# A nanobody against ubiquitin conjugation factor E4 A, one round of mutations at a time

A phenylalanine sits directly after a proline in one of the target's loops, the only phenylalanine in the site examined here. The target was ubiquitin conjugation factor E4 A, or possibly a single domain of it, and the binder was a 125-residue nanobody. Every structure and outcome below came from computation, and no affinity was measured.

Target sequence: MTNIKHNRSTYFFVINTVKIKTHIIAVQQKENDAVYDDAPDEYLDPITSTLMVDPVMLPSSRQIIDRSTIARHLLSDQTDPFNRNPLRMQDVIPQSELKQEIEQWKMSRHRQQS

Starting nanobody: QVQLVESGGGSVQAGGSLRLSCAASGQPLSSYIVGWFRQAPGKEREGVAALQAPFNYTYYADSVKGRFTVSLDNAKNTVYLQMNSLKPEDTALYYCAALPLGHTFRRFLSNPDYWGQGTQVTVSA

The predicted pose of the binder on its target:
Amino acid sequence: MTNIKHNRSTYFFVINTVKIKTHIIAVQQKENDAVYDDAPDEYLDPITSTLMVDPVMLPSSRQIIDRSTIARHLLSDQTDPFNRNPLRMQDVIPQSELKQEIEQWKMSRHRQQS
Amino acid sequence: QVQLVESGGGSVQAGGSLRLSCAASGQPLSSYIVGWFRQAPGKEREGVAALQAPFNYTYYADSVKGRFTVSLDNAKNTVYLQMNSLKPEDTALYYCAALPLGHTFRRFLSNPDYWGQGTQVTVSA
């Protein structure tokens, strides 16, 4: 294909390839979320109901939430969402033991396939 | 410890409306996931609607979407269920329920910690 004719045909091919890759990524993410529907409730983000990857504690409310969830909230509202007290992202408290516990649970669940 | 008391049940013709109230004492409902369950004779208890303040996140069972609205009045520490376009299949004993914040709607719908005594709603054809 030439650059002028390839601009139309190549553009169409590139767009379709991107759409296929985007669909595959979305299906994989949905499948991964469904794999953890048996997770203990304490391992789930209370807002999204998905398994936490990087749990943090909010210092004012002492609630545990995934870092990604609170980061998204703080883009809109500089408050602890559970009690509306001021909150900055640098003040969240990483929950390293809970993070390890979740990772160990994921590994043990994966190995239980027979 | 939160205590929940429902009111507002009764009999109504199909197409009618009722508003249920659940007054809470002991703790502010703004610290809870709060909502409504129902149980019809011979059926399992099911979640109907729930609210997660302060996020204003709500849950509605598919069977009641667009007809029922859950809301919270913090000043009165009272949660409401506005039921419109009522159908005979909405006939049930309705319960108010609560679960402390920090849990998911999944956990609330599975087994909330606190329950009211229930109020009867009867919808005649």

Residues are numbered sequentially along each chain, without an antibody numbering scheme. The target's phenylalanine is Phe82, and its neighbor is Pro81. The site also includes a loop running from Tyr36 to Pro40, the helical Asp41, a loop stretch from Leu44 to Ile47, and the strand residues Ser49 and Gln63.

All mutations were made in the nanobody, and each round was compared with the template, meaning the best design so far. The first template was the starting nanobody, which could not be placed on the target with confidence.

## Round 1: F55L

F55L was annotated as affinity-enhancing in the prediction. With phenylalanine at this CDR2 position there had been no reliable pose, whereas Leu55 settled against the target's Ile47, Pro81 and Phe82. Those residues form a nonpolar patch, a reasonable home for leucine, although without an earlier pose the contacts could not show why it did better. The mutant became the template.

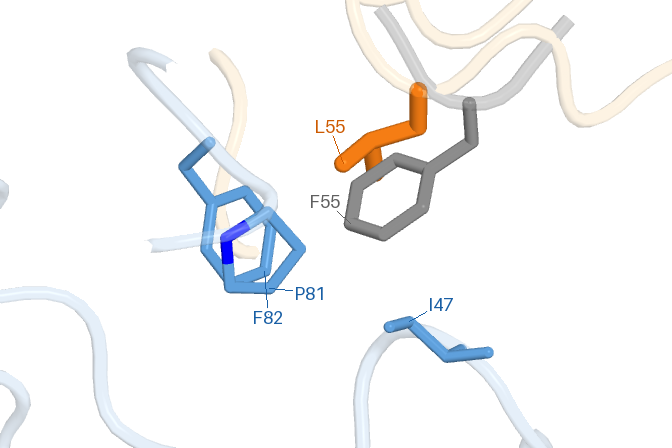
F55L, with the old side chain in gray, the new one in orange, and the target's Ile47, Pro81 and Phe82 in blue. Each close-up shows one of several predicted models, with close polar atoms joined by dashes; the text goes by what most predictions agree on, which may be fewer bonds.

## Round 2: L101F

Swapping in L101F was predicted to leave the nanobody a far weaker binder. Leu101, in CDR3, had rested against the target's Phe82, and the mutant had no dependable pose. Two aromatic rings can pack well, but the larger, flatter side chain may not have fitted the space leucine occupied. The template kept Leu101.

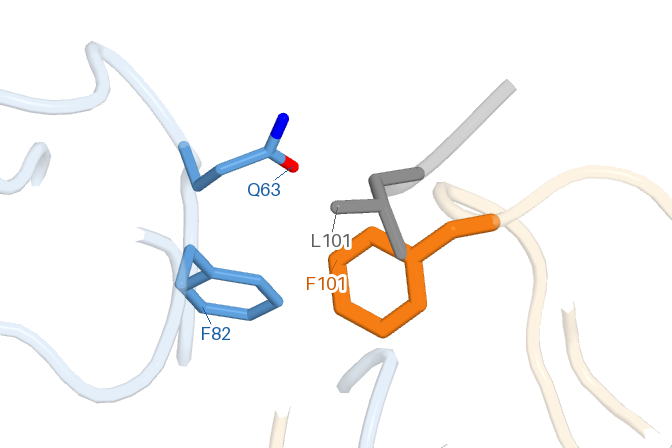
L101F beside the target's Gln63 and Phe82.

## Round 3: Y57K and S110R

Y57K with S110R was flagged for a predicted gain in affinity. In CDR2, Lys57 lay against the target's Ile47, as Tyr57 had. In CDR3, Ser110 had made no consistent contact, but Arg110 formed a salt bridge with the target's Asp41, and the binder's Arg106 gained one too. Meanwhile the binder's His103 and Thr104 gave up their hydrogen bonds to Asp41, and its Pro54 left Phe82.

The carboxylate had thus traded neutral partners for positively charged ones, a plausible source of the gain. Because the mutations arrived together, this round could credit neither alone. Both entered the template.

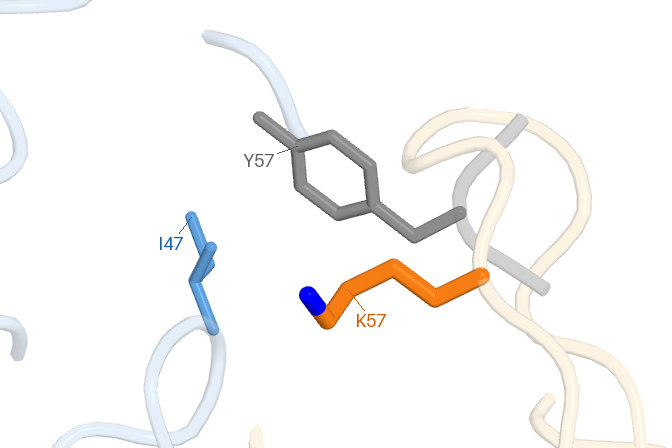
Y57K next to the target's Ile47.

## Round 4: L55F

The computed annotation for L55F was strongly affinity-enhancing. In the current template, Leu55 touched only the target's Ile47, while the restored phenylalanine covered Ile47, Pro81 and Phe82. Its broad ring probably spanned the patch better.

This reversed round 1, and the only difference between the two comparisons was the presence of Lys57 and Arg110. A side chain's value can depend on the rest of the binder. Phe55 was carried forward.

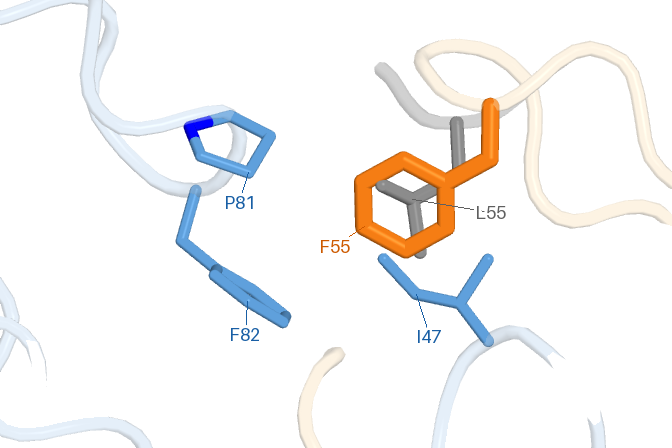
L55F against the target's Ile47, Pro81 and Phe82.

## Round 5: T104L

With T104L swapped in, the nanobody was expected to bind much more weakly. Thr104, in CDR3, had nestled against the target's Leu44 and Pro46, but the leucine variant could not be positioned confidently. Nonpolar neighbors might seem to invite leucine, yet it is longer than threonine and lacks its hydroxyl and β-branch. It may have crowded the site or changed the loop's shape. Thr104 stayed.

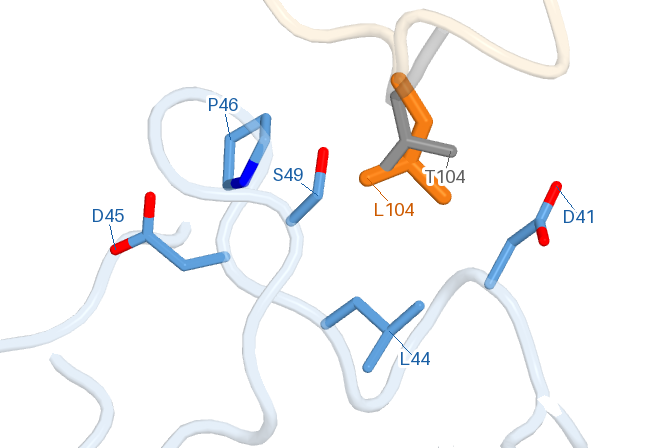
T104L near the target's Asp41, Leu44, Asp45, Pro46 and Ser49.

## Round 6: G102Y

G102Y drew a flag for a large predicted loss of affinity. Gly102, in CDR3, had only grazed the target's Pro46, Gln63 and Phe82, and tyrosine left no credible pose. Light contact does not always mean spare room. Glycine may have let the loop pass close to the target, or adopt a bend that other residues find difficult. The template was unchanged.

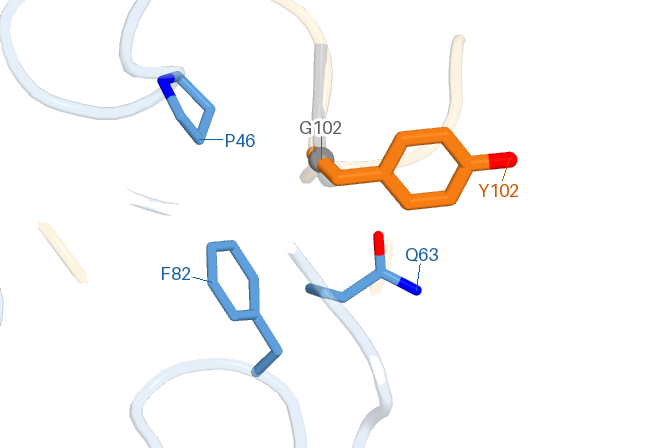
G102Y among the target's Pro46, Gln63 and Phe82.

## Round 7: Q52M and H103Y

Q52M with H103Y was annotated as affinity-reducing in the model. Gln52, in CDR2, had donated a hydrogen bond to the backbone of the target's Pro46. Methionine cannot do that and leaned on Ile47 instead. Position 103 merely brushed Pro46 as either histidine or tyrosine, and the binder's Arg107 lost its contact with Asp41.

The missing hydrogen bond was a likely contributor, though the two mutations could not be separated. Neither was kept.

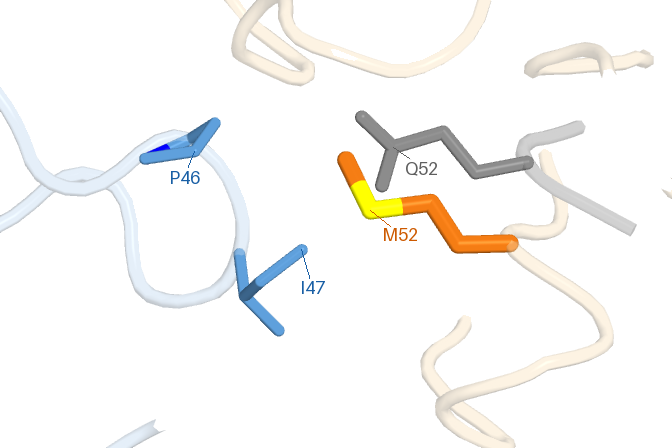
Q52M beside the target's Pro46 and Ile47.

## Round 8: Q52F

Swapping in Q52F gave a nanobody predicted to bind far less tightly. The hydrogen bond from Gln52 to the target's Pro46 backbone disappeared, and Phe52 lay against Ile47 and Phe82. The binder's Phe55 also reached the target's His73, while Lys57 gained a hydrogen bond to the Ile47 backbone.

These new contacts did not compensate. Together with round 7, this suggested that a well-placed polar bond mattered more here than added nonpolar surface. Gln52 remained.

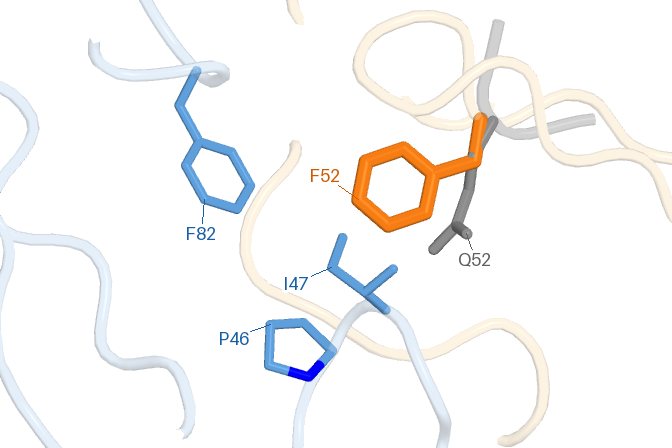
Q52F with the target's Pro46, Ile47 and Phe82.

## Round 9: K57V and R106F

The flag on K57V with R106F was a computed loss of affinity. Position 57 only skimmed the target's Ile47, before and after. Arg106 had formed a salt bridge with Asp41 and hydrogen bonds to the backbone of Asp37 and Ala39, whereas Phe106 rested on Leu44 and Ser49.

The pose shifted as well. The binder's Arg110 lost its salt bridge, Pro54 met the target's Pro81, and Phe55 left Phe82 for Thr69 and His73. With both the charged and nonpolar contacts disturbed, blame could not be assigned to one mutation. Both were dropped.

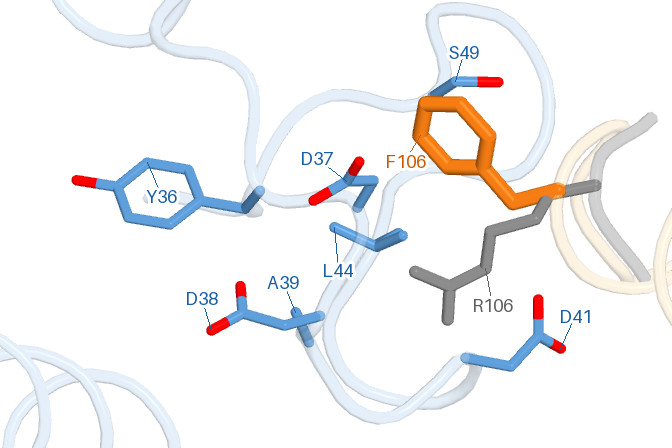
R106F near the target's Asp37, Ala39, Asp41, Leu44 and Ser49.

## Round 10: R106W and R107T

The annotation for R106W with R107T was a steep reduction in predicted affinity. Trp106 touched the target's Ser49 but reproduced none of arginine's bonds to Asp37, Ala39 and Asp41. Arg107 had lain against Asp41, and Thr107 hydrogen-bonded to it instead. That neutral bond was probably poor compensation for removing two positive charges beside an acidic stretch, although neither mutation was isolated. The template kept both arginines.

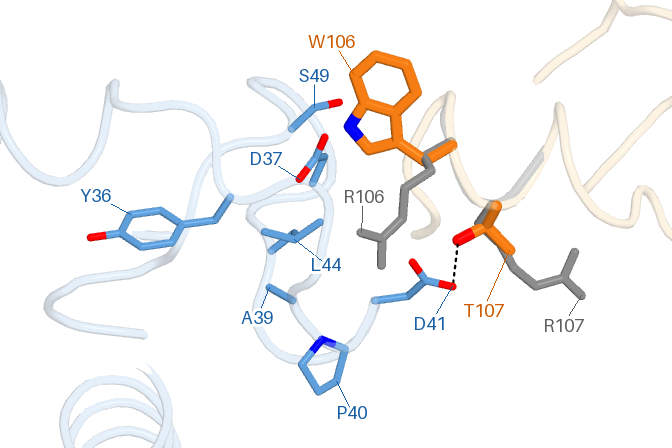
R106W and R107T near the target's Asp37, Ala39, Asp41 and Ser49.

## Round 11: R110A

Swapping in R110A was expected to make the nanobody a weaker binder. The salt bridge from Arg110 to the target's Asp41 was lost, and alanine found no lasting contact. This single mutation supported the idea that Arg110 had contributed to the gain in round 3, and the arginine was retained.

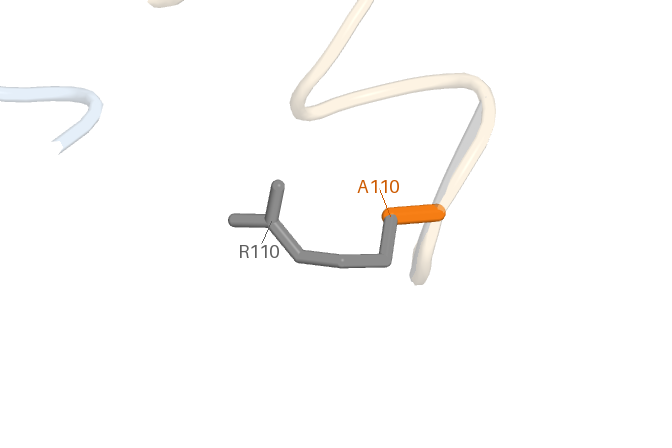
R110A, with the old binder laid onto the new pose and no target residue close enough to be drawn.

## Round 12: K57P

K57P was flagged for a modelled drop in affinity. Lysine and proline both made only glancing contact with the target's Ile47, so the direct contact explained little. Nearby, the binder's Pro54 met Pro81, and Phe55 moved off Phe82 toward Thr69 and His73.

The same rearrangement had accompanied valine at position 57 in round 9. Proline and valine both restrict the backbone more than lysine does, so this position may have helped set how CDR2 presented Phe55. Lys57 stayed.

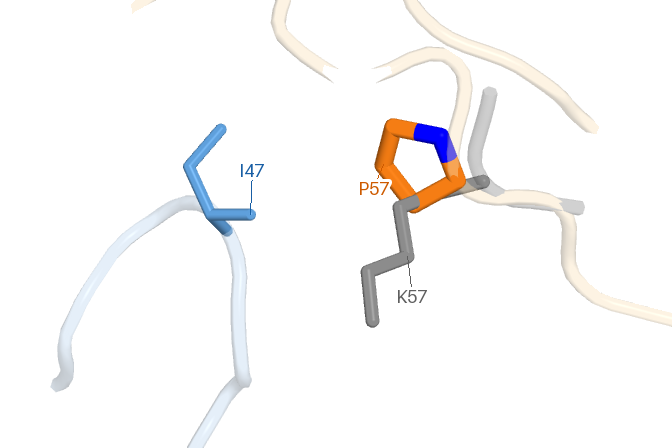
K57P next to the target's Ile47.

## Round 13: G102N

G102N was annotated as sharply affinity-reducing in the prediction. Glycine's faint contacts with the target's Pro46, Gln63 and Phe82 gave way to a complex with no trustworthy pose. Asparagine is much smaller than tyrosine, so even a modest side chain appeared to be too much here. The mutation was discarded.

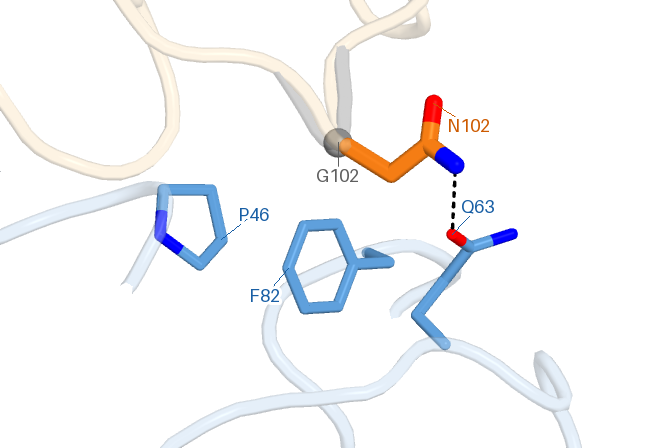
G102N close to the target's Pro46, Gln63 and Phe82.

## Round 14: R106L

With R106L swapped in, the predicted binding was far weaker. Arginine's bonds to the target's Asp37, Ala39 and Asp41 vanished, and leucine scarcely reached Leu44 and Ser49. The binder's Arg110 also lost its salt bridge, while His103 and Thr104 resumed hydrogen bonding to Asp41, the latter through its backbone as well. Leucine apparently offered too little to replace the charged network, and the template kept Arg106.

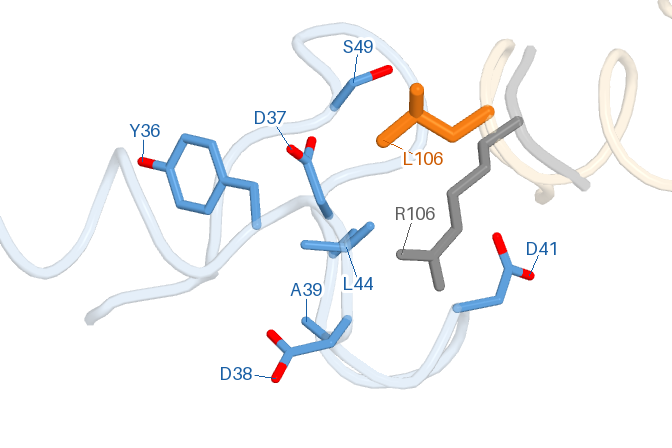
R106L near the target's Asp37, Ala39, Asp41, Leu44 and Ser49.

## Round 15: R106Y

R106Y was flagged as making little difference to predicted affinity. As with leucine, the polar bonds of Arg106 and the Arg110 salt bridge were lost, and His103 and Thr104 took over at the target's Asp41. Tyr106, however, made firm contact with Asp37, Leu44 and Ser49.

Of the replacements tried here, only tyrosine still reached Asp37. Its length and polar tip may have provided an alternative fit, though phenylalanine and tryptophan had been tested only alongside other mutations. With no clear gain, the template remained as it was.

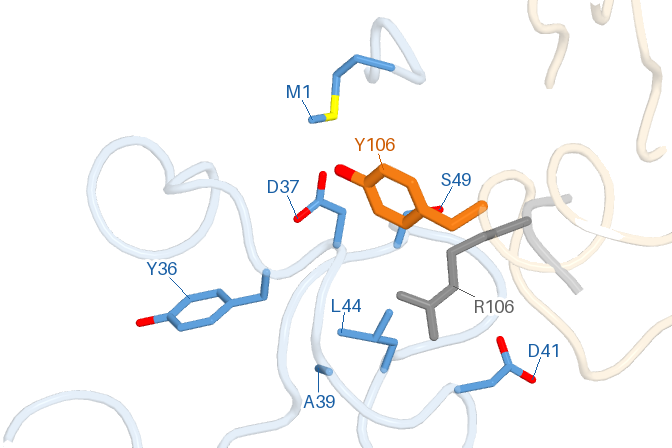
R106Y with the target's Asp37, Ala39, Asp41, Leu44 and Ser49.

## Round 16: L101N

The computed annotation for L101N was affinity-reducing. Leu101 had lain against the target's Phe82 and used its own backbone to hydrogen-bond to Gln63. Asn101 kept only the Phe82 contact. The binder's Gln52 lost its bond to Pro46, while Pro54 gained contact with Phe82, Phe55 touched His73, and Lys57 bonded to the Ile47 backbone.

A polar amide was probably a poorer partner for the aromatic ring. Taken with round 2, the position seemed to need both leucine's shape and its nonpolar character, and Leu101 was kept.

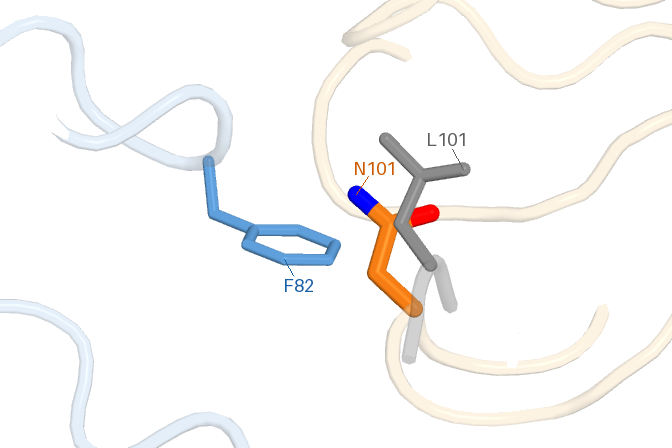
L101N against the target's Phe82.

## Round 17: F55Y

Swapping in F55Y left a nanobody modelled as a weaker binder. Tyr55 stayed on the target's Ile47 but abandoned Pro81 and Phe82 for His73, which it both touched and hydrogen-bonded. The binder's Pro54 moved onto Phe82, and Lys57 bonded to the Ile47 backbone. The hydroxyl may have drawn the ring toward a polar partner at the expense of better nonpolar packing. Phe55 remained.

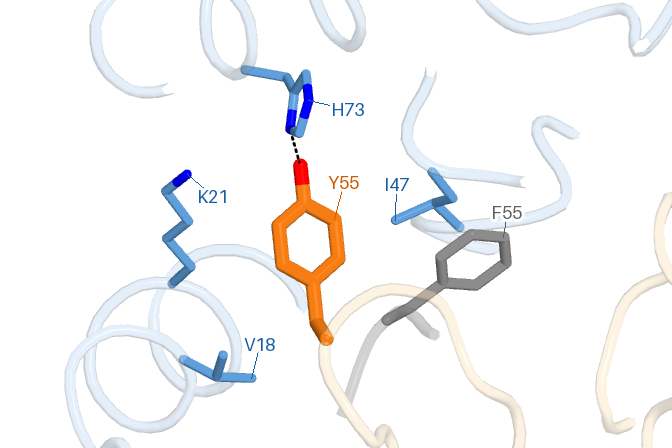
F55Y, with the old binder laid onto the new pose, near the target's Val18, Lys21, Ile47 and His73.

## Round 18: G102E

G102E was flagged for a heavy loss in expected affinity. Where glycine had sat lightly against the target's Pro46, Gln63 and Phe82, glutamate left the pose unresolved. Aromatic, neutral polar and acidic side chains had now all had this effect, pointing to limited space or backbone geometry more than to any one chemistry. Gly102 stayed.

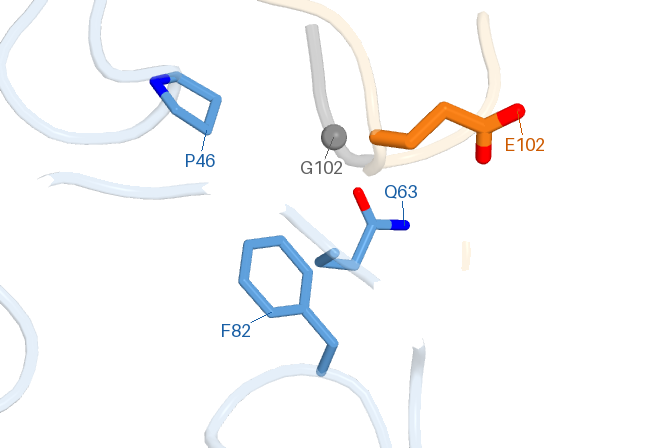
G102E, with the variant laid onto the earlier design's pose, beside the target's Pro46, Gln63 and Phe82.

## The best design

The best design was the template from round 4. Position 55 had returned to phenylalanine, so it differed from the start only by Y57K and S110R. Its predicted binding was far better than the starting nanobody's, although the modelled interface was only moderately confident.

Final nanobody: QVQLVESGGGSVQAGGSLRLSCAASGQPLSSYIVGWFRQAPGKEREGVAALQAPFNKTYYADSVKGRFTVSLDNAKNTVYLQMNSLKPEDTALYYCAALPLGHTFRRFLRNPDYWGQGTQVTVSA

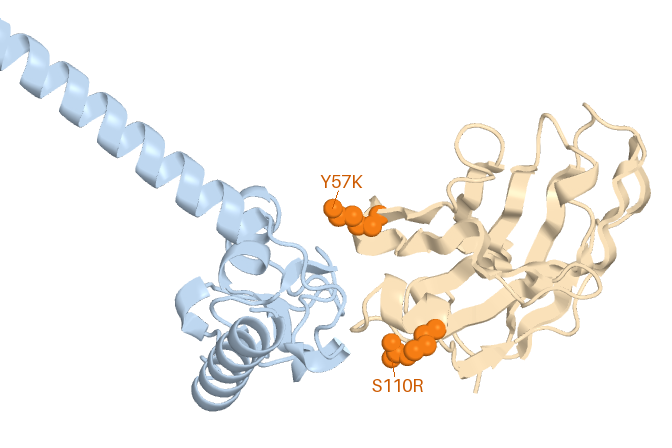
The whole final complex, with the target in pale blue, the binder in pale orange, and the side chains that differ from the start as orange spheres.

## What this target wants from a binder

At the target's nonpolar patch, the predictions favored the binder's Phe55 across Ile47, Pro81 and Phe82, provided Lys57 and Arg110 were present. They also favored Leu101 against Phe82, with its backbone bonded to Gln63. Around the target's Pro46, they preferred a hydrogen-bond donor at binder position 52, glycine at 102, and a compact threonine at 104 that also touched Leu44.

At the target's acidic stretch, the predictions favored positive charge. The binder's Arg106 and Arg110 paired with Asp41, Arg107 lay alongside it, and Arg106 also held the backbone of Asp37 and Ala39. Tyrosine at 106 was the only alternative that came out about even.

The predictions argued against replacing Gly102, putting phenylalanine or asparagine at 101 or leucine at 104, making position 52 nonpolar, and using leucine at 106 or alanine at 110. They also disfavored proline at 57 and a hydroxyl on the ring at 55. Every variant in which position 55 reached the target's His73 was predicted to bind more weakly, so a new contact was no guarantee of a better design.